An aspartate near the start of the target's first helix offers a binder hydrogen bonds right beside a patch of nonpolar side chains. That is our site, on the IMS import disulfide relay-system CHCH-CHCH-like Cx9C domain-containing protein from Phaffomycetaceae, of which we may be seeing just one domain.

Here is the target: MSEILDQLLMEDIAKYCPQPFVQYHQCISQNHENPMNCLEKQQQLASCIKKDVPAFQKIMVQCNDIMIKYQTCLQSNLEKQSVCLPLLKDIRECASGCVDMHTTSMNELK

And here is our starting binder, a nanobody: QVKLQQSGGGLVQPGGSLRLSCAASESIINFYLMGWYRQAPGNQRELVATIVGSGYPLYADSVKGRFTISRDNAKNTVYLQMNNLEPGDTAVYYCNLGRKGVFSYGEPYWGQGTQVTVSS

Predicted starting complex, target first:
Amino acid sequence: MSEILDQLLMEDIAKYCPQPFVQYHQCISQNHENPMNCLEKQQQLASCIKKDVPAFQKIMVQCNDIMIKYQTCLQSNLEKQSVCLPLLKDIRECASGCVDMHTTSMNELK
Amino acid sequence: QVKLQQSGGGLVQPGGSLRLSCAASESIINFYLMGWYRQAPGNQRELVATIVGSGYPLYADSVKGRFTISRDNAKNTVYLQMNNLEPGDTAVYYCNLGRKGVFSYGEPYWGQGTQVTVSS
Repeated sequence: MSEILDQLLMEDIAKYCPQPFVQYHQCISQNHENPMNCLEKQQQLASCIKKDVPAFQKIMVQCNDIMIKYQTCLQSNLEKQSVCLPLLKDIRECASGCVDMHTTSMNELK
Repeated sequence: QVKLQQSGGGLVQPGGSLRLSCAASESIINFYLMGWYRQAPGNQRELVATIVGSGYPLYADSVKGRFTISRDNAKNTVYLQMNNLEPGDTAVYYCNLGRKGVFSYGEPYWGQGTQVTVSS
């Protein structure tokens, strides 16, 4: 799920939260061996995402039920979590519908 | 294992221009963080410019309006055009490609470094 959110939201996060985005990634580049040193920067970025990234807010509202089903499926199938992959696909489809196509060139789908 | 080969750089007068290149050994279309960092002696490595996702650029405040980051997916190369260079831009410049995101971690790849010296 985390990789889906990164693929879909990273450009919007950089657009709407440029300063916390840069500060977090600069901290991580300096603290690669101990990313816990960047928790404050991570929290500042997370606050900006929740407040100012419309696509994130839309995903959290519109895809919440599917994400809960996926988490429940994982907990119920600890020995074979692959049975939950159809729900992960449903999350990707729901979340993709919440993200606008960007007008700048250079999209991995293009 | 992705290898990054940097080129460009060197000695330049204040107000001059340089173009840095970073060629990857494989396709860069699957990396959503591509950028340039710099490190002067005695300082921590700092982010200079990054391209995020489909090509959205971000710049450190100190280089806005002077530096331009770009990429050429056909050549698997990321560029940094540096204009109106100042002595404070003197540093070793490193390119970085990674899948490291906001919600997940991935090991980044670093280039070997390119010295840029701005001196009269």

Numbering runs sequentially along each chain, with no antibody scheme. All structures and binding effects are computed estimates, untested by experiment.

The aspartate is target D6, and the binder meets it with CDR3. CDR2 lies across target M10 through V22, while the framework reaches S29 and Q30. Each round changes the template, our best design so far.

## Round 1: V102L/F103L

Should V102L/F103L be adopted, we expect the target to be held more weakly. In the template, these CDR3 residues hydrogen-bond to target D6 through their backbone. V102 packs against target I13, F21 and L45, and F103 against a patch including L5, L9 and F56. The variant cannot be placed reliably. Leucine is nonpolar too, so shape may matter, though we cannot blame either substitution alone.

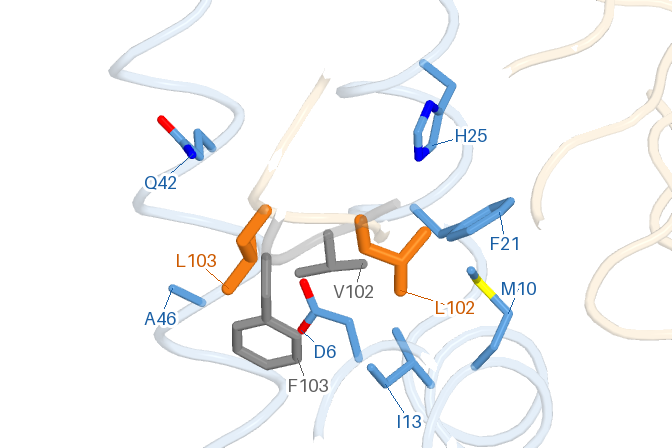
V102L/F103L near target D6, I13 and F21, with old side chains gray, new ones orange and target residues blue. Only one of the repeated predictions is pictured each time, with dashes for its possible hydrogen bonds; the text goes by what most predictions agree on, which may be fewer bonds.

## Round 2: Y56R

The binder with Y56R should bind less avidly than the template. This CDR2 tyrosine lies across target E11, A14 and K15. Arginine could in principle pair with E11, but no dependable pose emerges, perhaps because it lacks the broad ring.

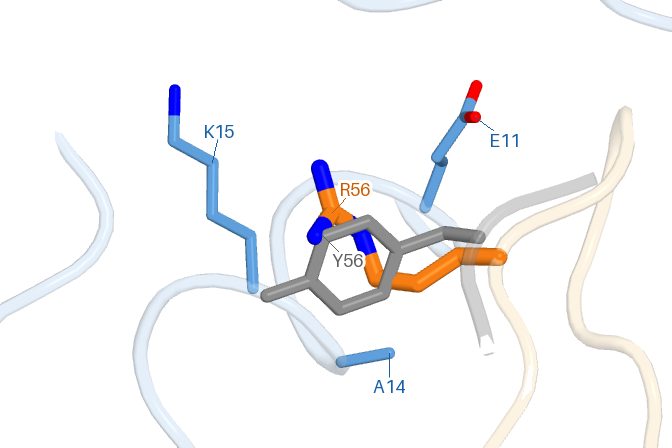
Y56R beside target E11, A14 and K15.

## Round 3: V52I/Y105F

Following V52I/Y105F, the modeled complex is less stable. V52 in CDR2 sits against target M10, A14 and F21, and Y105 in CDR3 touches target P35. Adding a carbon to one and removing the other's hydroxyl leaves the pose uncertain, and their effects cannot be separated.

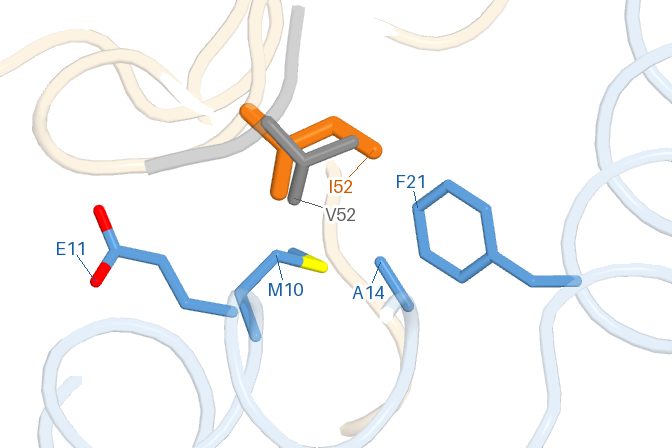
V52I among target M10, E11, A14 and F21.

## Round 4: L58Y

L58Y is predicted to lower affinity. The CDR2 leucine rests on target A14, P18, F21 and V22, all nonpolar. We get no trustworthy placement with tyrosine, which may be too long and rigid for that spot.

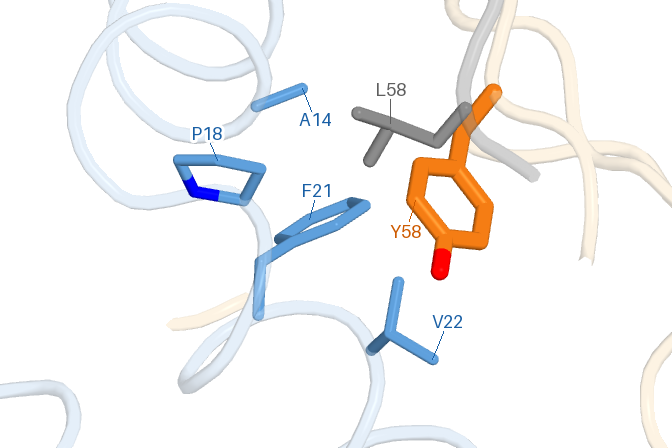
L58Y with target A14, P18, F21 and V22.

## Round 5: V52W

V52W in the binder weakens predicted binding. Here the largest side chain replaces the valine tucked against target M10, A14 and F21. The pose is unresolved, and crowding is a reasonable guess.

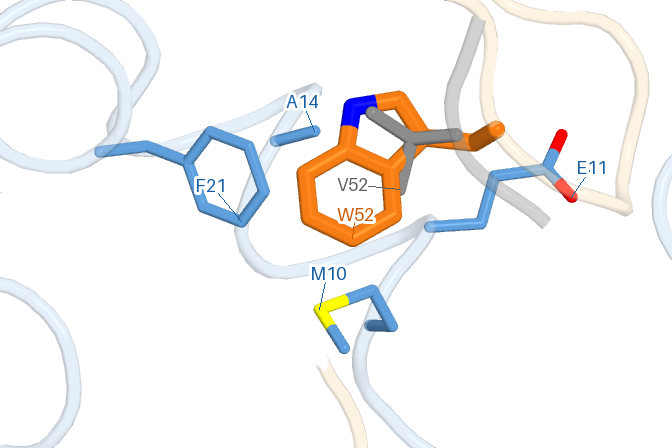
V52W, laid onto the template's pose, near target M10, A14 and F21.

## Round 6: S54P

Given S54P, computed binding stays about level. The CDR2 serine hydrogen-bonds to target E11 through backbone and side chain, and touches N107. Proline simply packs against E11, while binder V102 picks up target M10. Those hydrogen bonds appear dispensable, and we keep the template.

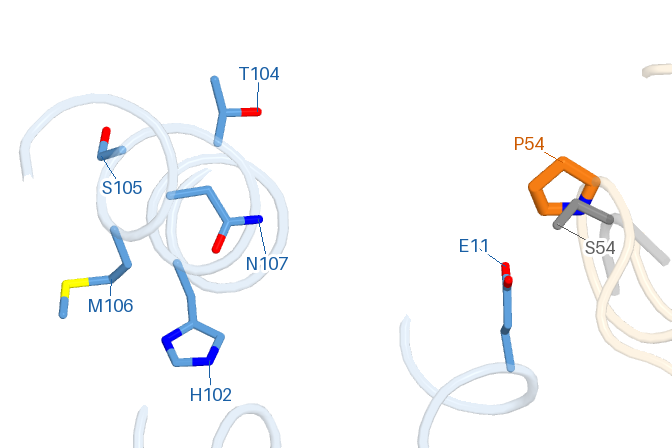
S54P near target E11 and N107.

## Round 7: Y32F/S54N

With Y32F/S54N, the target should be held about as tightly. In CDR1, F32 keeps the tyrosine's contacts with target Q7 and M10 but loses D6. N54 retains the backbone hydrogen bond to target E11, and binder L33 gains M10. The exchange looks even, so neither substitution is kept.

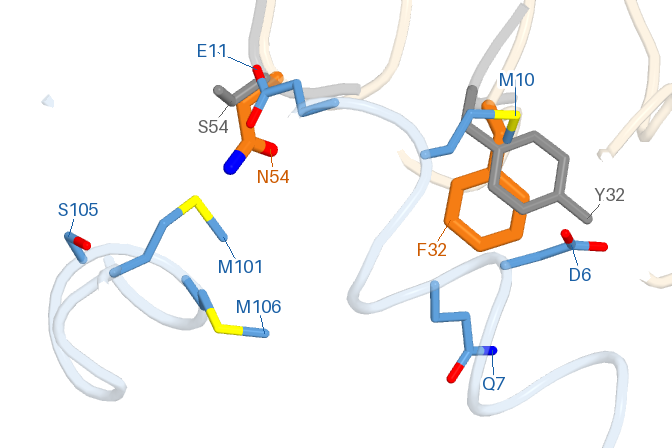
Y32F/S54N with target D6, Q7, M10 and E11.

## Round 8: E107S

The E107S binder is expected to bind about as avidly as the template. The CDR3 glutamate touches H32 in a target loop. We cannot say what serine does, because its pose is unreliable, so we treat this tie cautiously and leave E107 in place.

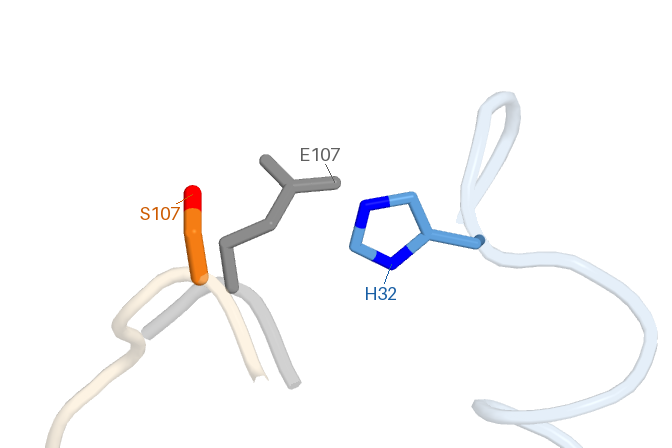
E107S beside target H32.

## Round 9: Y56G/L58I

After Y56G/L58I, the complex is predicted to be less stable. Glycine removes the ring covering target E11, A14 and K15, while isoleucine moves a branch point next to target P18, F21 and V22. No clear pose results, and either change could spoil CDR2's packing.

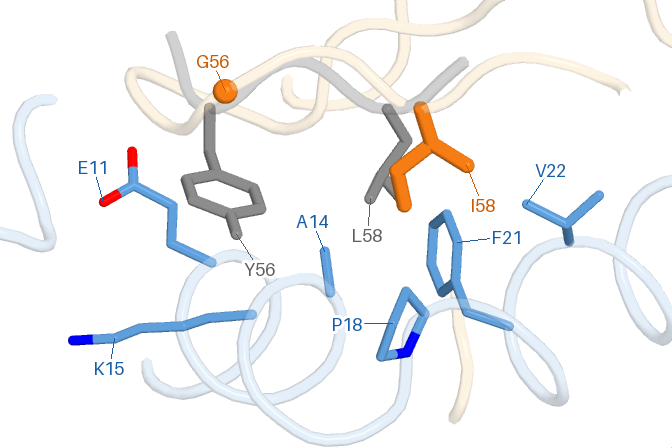
Y56G/L58I along target E11, A14, K15, P18, F21 and V22.

## Round 10: G53S/S54I

G53S/S54I comes out as affinity-lowering in the calculation. In the template's CDR2, G53 only grazes target E11, and S54 hydrogen-bonds to it. Isoleucine has no hydroxyl, but neither did the tolerated proline. Without a credible pose, the cause stays open.

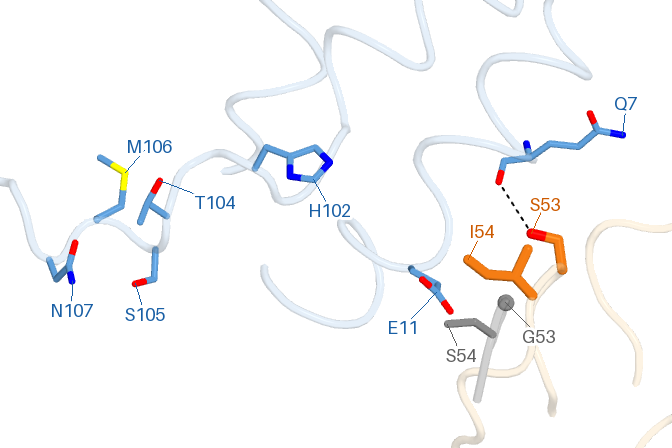
G53S/S54I near target Q7, E11 and N107.

## Round 11: Y105D

Y105D strengthens predicted binding. The CDR3 tyrosine touched target P35, whereas aspartate makes no lasting contact. Elsewhere, binder V102 gains target M10, V52 trades A14 for E11, and S54 swaps its backbone bond to E11 for packing. The binder may settle differently, though the contacts do not really explain the gain. This becomes our template.

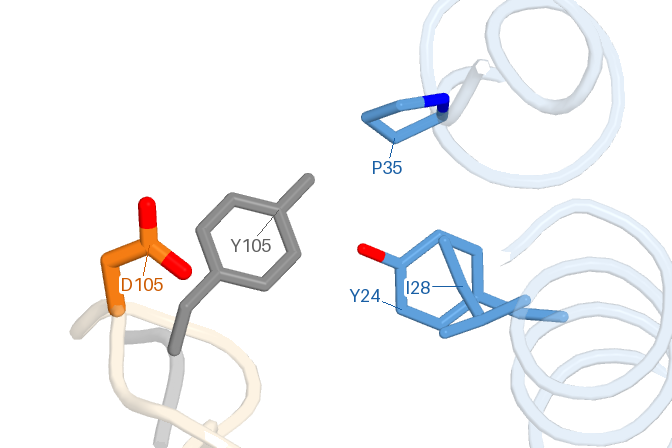
Y105D near target Y24, I28 and P35.

## Round 12: G53Y

Given G53Y, modeled binding rises. Glycine had no stable contact here, while tyrosine packs against target Q7 and hydrogen-bonds to its backbone, plausibly filling unused space beside CDR2. Binder Y37 also gains a hydrogen bond to the backbone of target H25, and K100 gains one to Y24, although L58 loses P18. We carry Y53 forward alongside D105.

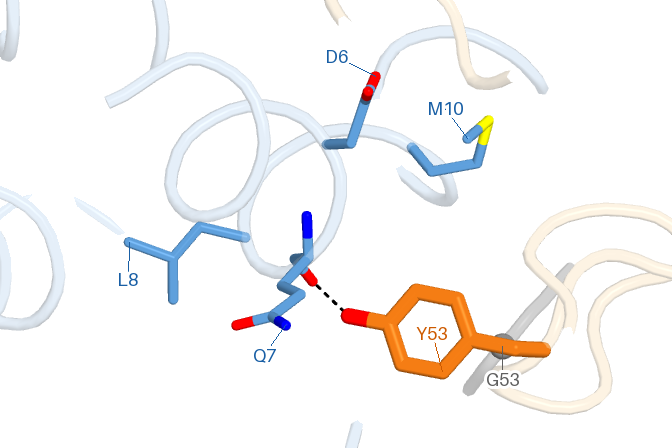
G53Y beside target D6, Q7, L8 and M10.

## Round 13: Y56E

Should we adopt Y56E, the predicted hold on the target becomes far weaker. Glutamate keeps none of the tyrosine's packing with target E11, A14 and K15. Despite some new CDR2 contacts, binder L33 loses target H25, and Y37 loses H25 and S29. Repulsion from E11 may contribute, but arginine also fared poorly, so the missing ring is the likelier common cause.

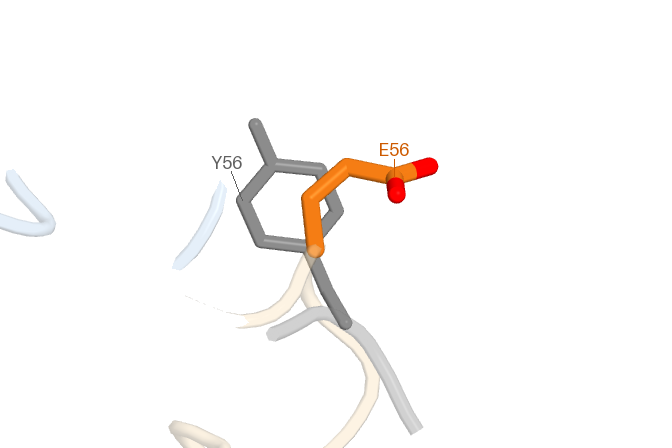
Y56E, with the old binder laid onto the new pose and no target residue close enough to draw.

## Round 14: V102H

The binder with V102H should bind far less avidly than the template. This CDR3 valine now nestles among target M10, I13, F21 and L45, with its backbone bonded to D6. The variant finds no convincing pose. Histidine is larger and polar, probably a poor match for that greasy hollow.

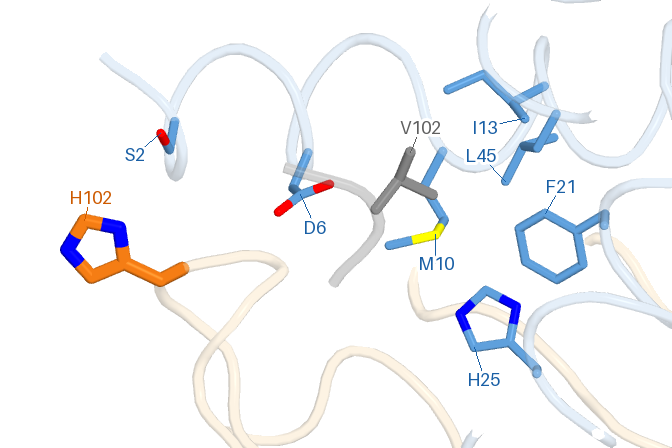
V102H, laid onto the template's pose, among target D6, M10, I13, F21 and L45.

## Round 15: S54R/P108L

Following S54R/P108L, the modeled complex is more stable. R54 gives up the serine's contacts with target E11 and reaches L109, with no salt bridge in evidence. In CDR3, P108 rested on target H32, while L108 only brushes I28 and H32. Binder V52, Y53 and L58 gain target A14, M10 and P18, respectively, though L58 loses A14, Y37 its bond to H25, and K100 its packing on Y24. CDR2 may sit better, but neither substitution can claim the credit alone. Both enter the template.

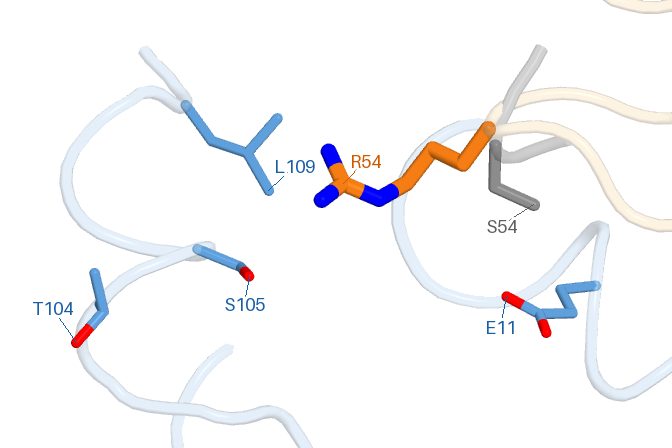
S54R near target E11, S105 and L109.

## Round 16: Y53E/S104A

Y53E/S104A is predicted to lower affinity sharply. Glutamate replaces the ring lying on target Q7 and M10, and alanine removes the CDR3 hydroxyl that hydrogen-bonds to target D6. The pose becomes uncertain, and either loss could be responsible.

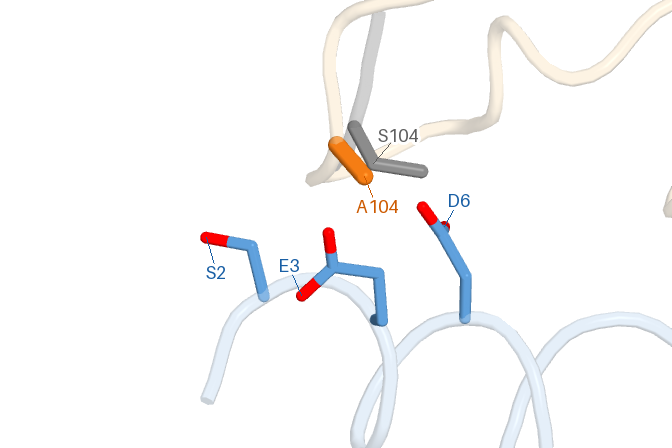
S104A near target S2, E3 and D6.

## Round 17: Y53N

Y53N greatly weakens computed binding. Asparagine still touches target M10 but loses Q7. With this position changed on its own, we can infer that the tyrosine's reach and broad face matter.

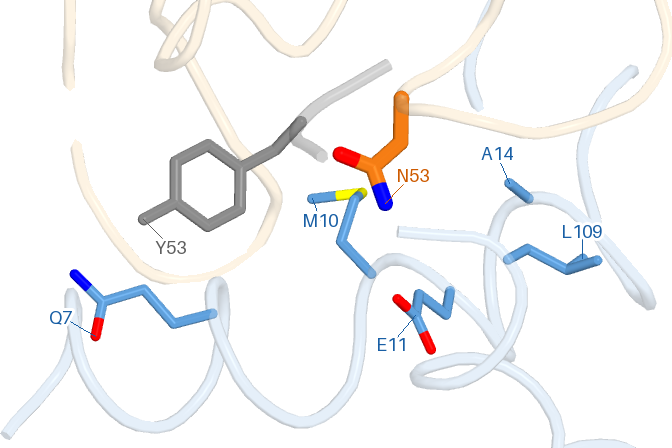
Y53N near target Q7, M10 and E11.

## Round 18: G101Y

Given G101Y, predicted binding drops steeply. This CDR3 glycine lies in light contact with target D6, M10, Y24 and H25. The tyrosine variant cannot be positioned with confidence, which suggests there is little room for a ring.

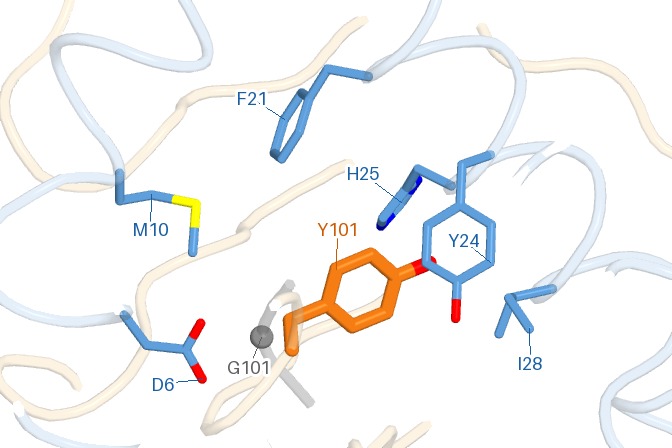
G101Y among target D6, M10, Y24 and H25.

## Round 19: G101A

With G101A, we expect the target to be held far more weakly. Alanine actually packs against target D6 and M10 and makes a backbone hydrogen bond to H25. Yet alongside gains elsewhere, binder Y32 loses target D6, Y37 loses S29 and Q44 loses Q30. Even a methyl group may shift the binder, or the loop may need glycine's flexibility.

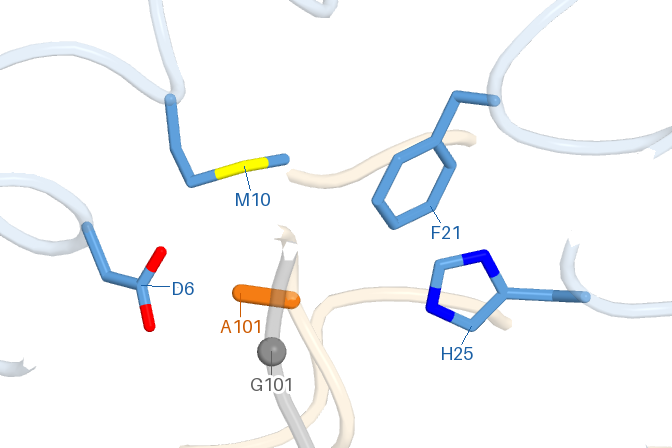
G101A among target D6, M10, F21 and H25.

## What the target wants

Our best design is the round 15 template, carrying G53Y/S54R/Y105D/P108L. Its modeled interface is confident, and its predicted binding is far better than at the start.

Here is its sequence: QVKLQQSGGGLVQPGGSLRLSCAASESIINFYLMGWYRQAPGNQRELVATIVYRGYPLYADSVKGRFTISRDNAKNTVYLQMNNLEPGDTAVYYCNLGRKGVFSDGELYWGQGTQVTVSS

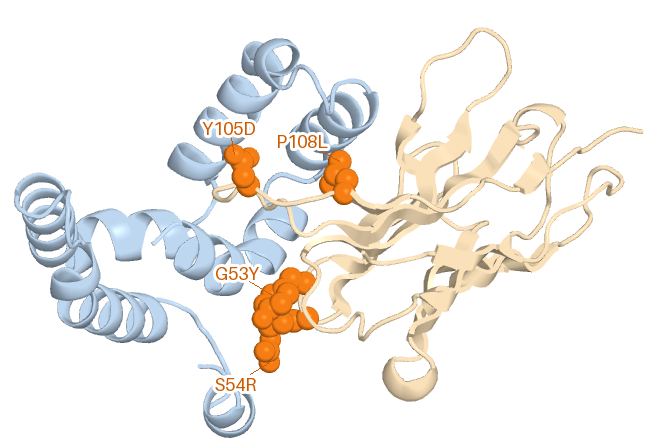
The final complex, with the target pale blue, the binder pale orange and side chains that differ from the start as orange spheres.

The predictions favor a CDR3 with glycine at 101 and a compact nonpolar valine at 102, facing target M10, I13, F21 and L45. F103 covers target L5, I13 and F56, and S104 joins the loop's backbone in bonding to D6, though neither was changed alone. At 105, aspartate is preferred to tyrosine even without a steady contact.

In CDR2, they favor a small nonpolar residue at 52, tyrosine at 53 over target Q7 and M10, tyrosine at 56 over E11, A14 and K15, and leucine at 58 against P18, F21 and V22. Position 54 is more forgiving, and its arginine is supported only together with L108.

They argue against any side chain at 101, extra bulk at 52, 58 or 102, a small polar residue in place of Y53, and a charge in place of the ring at 56.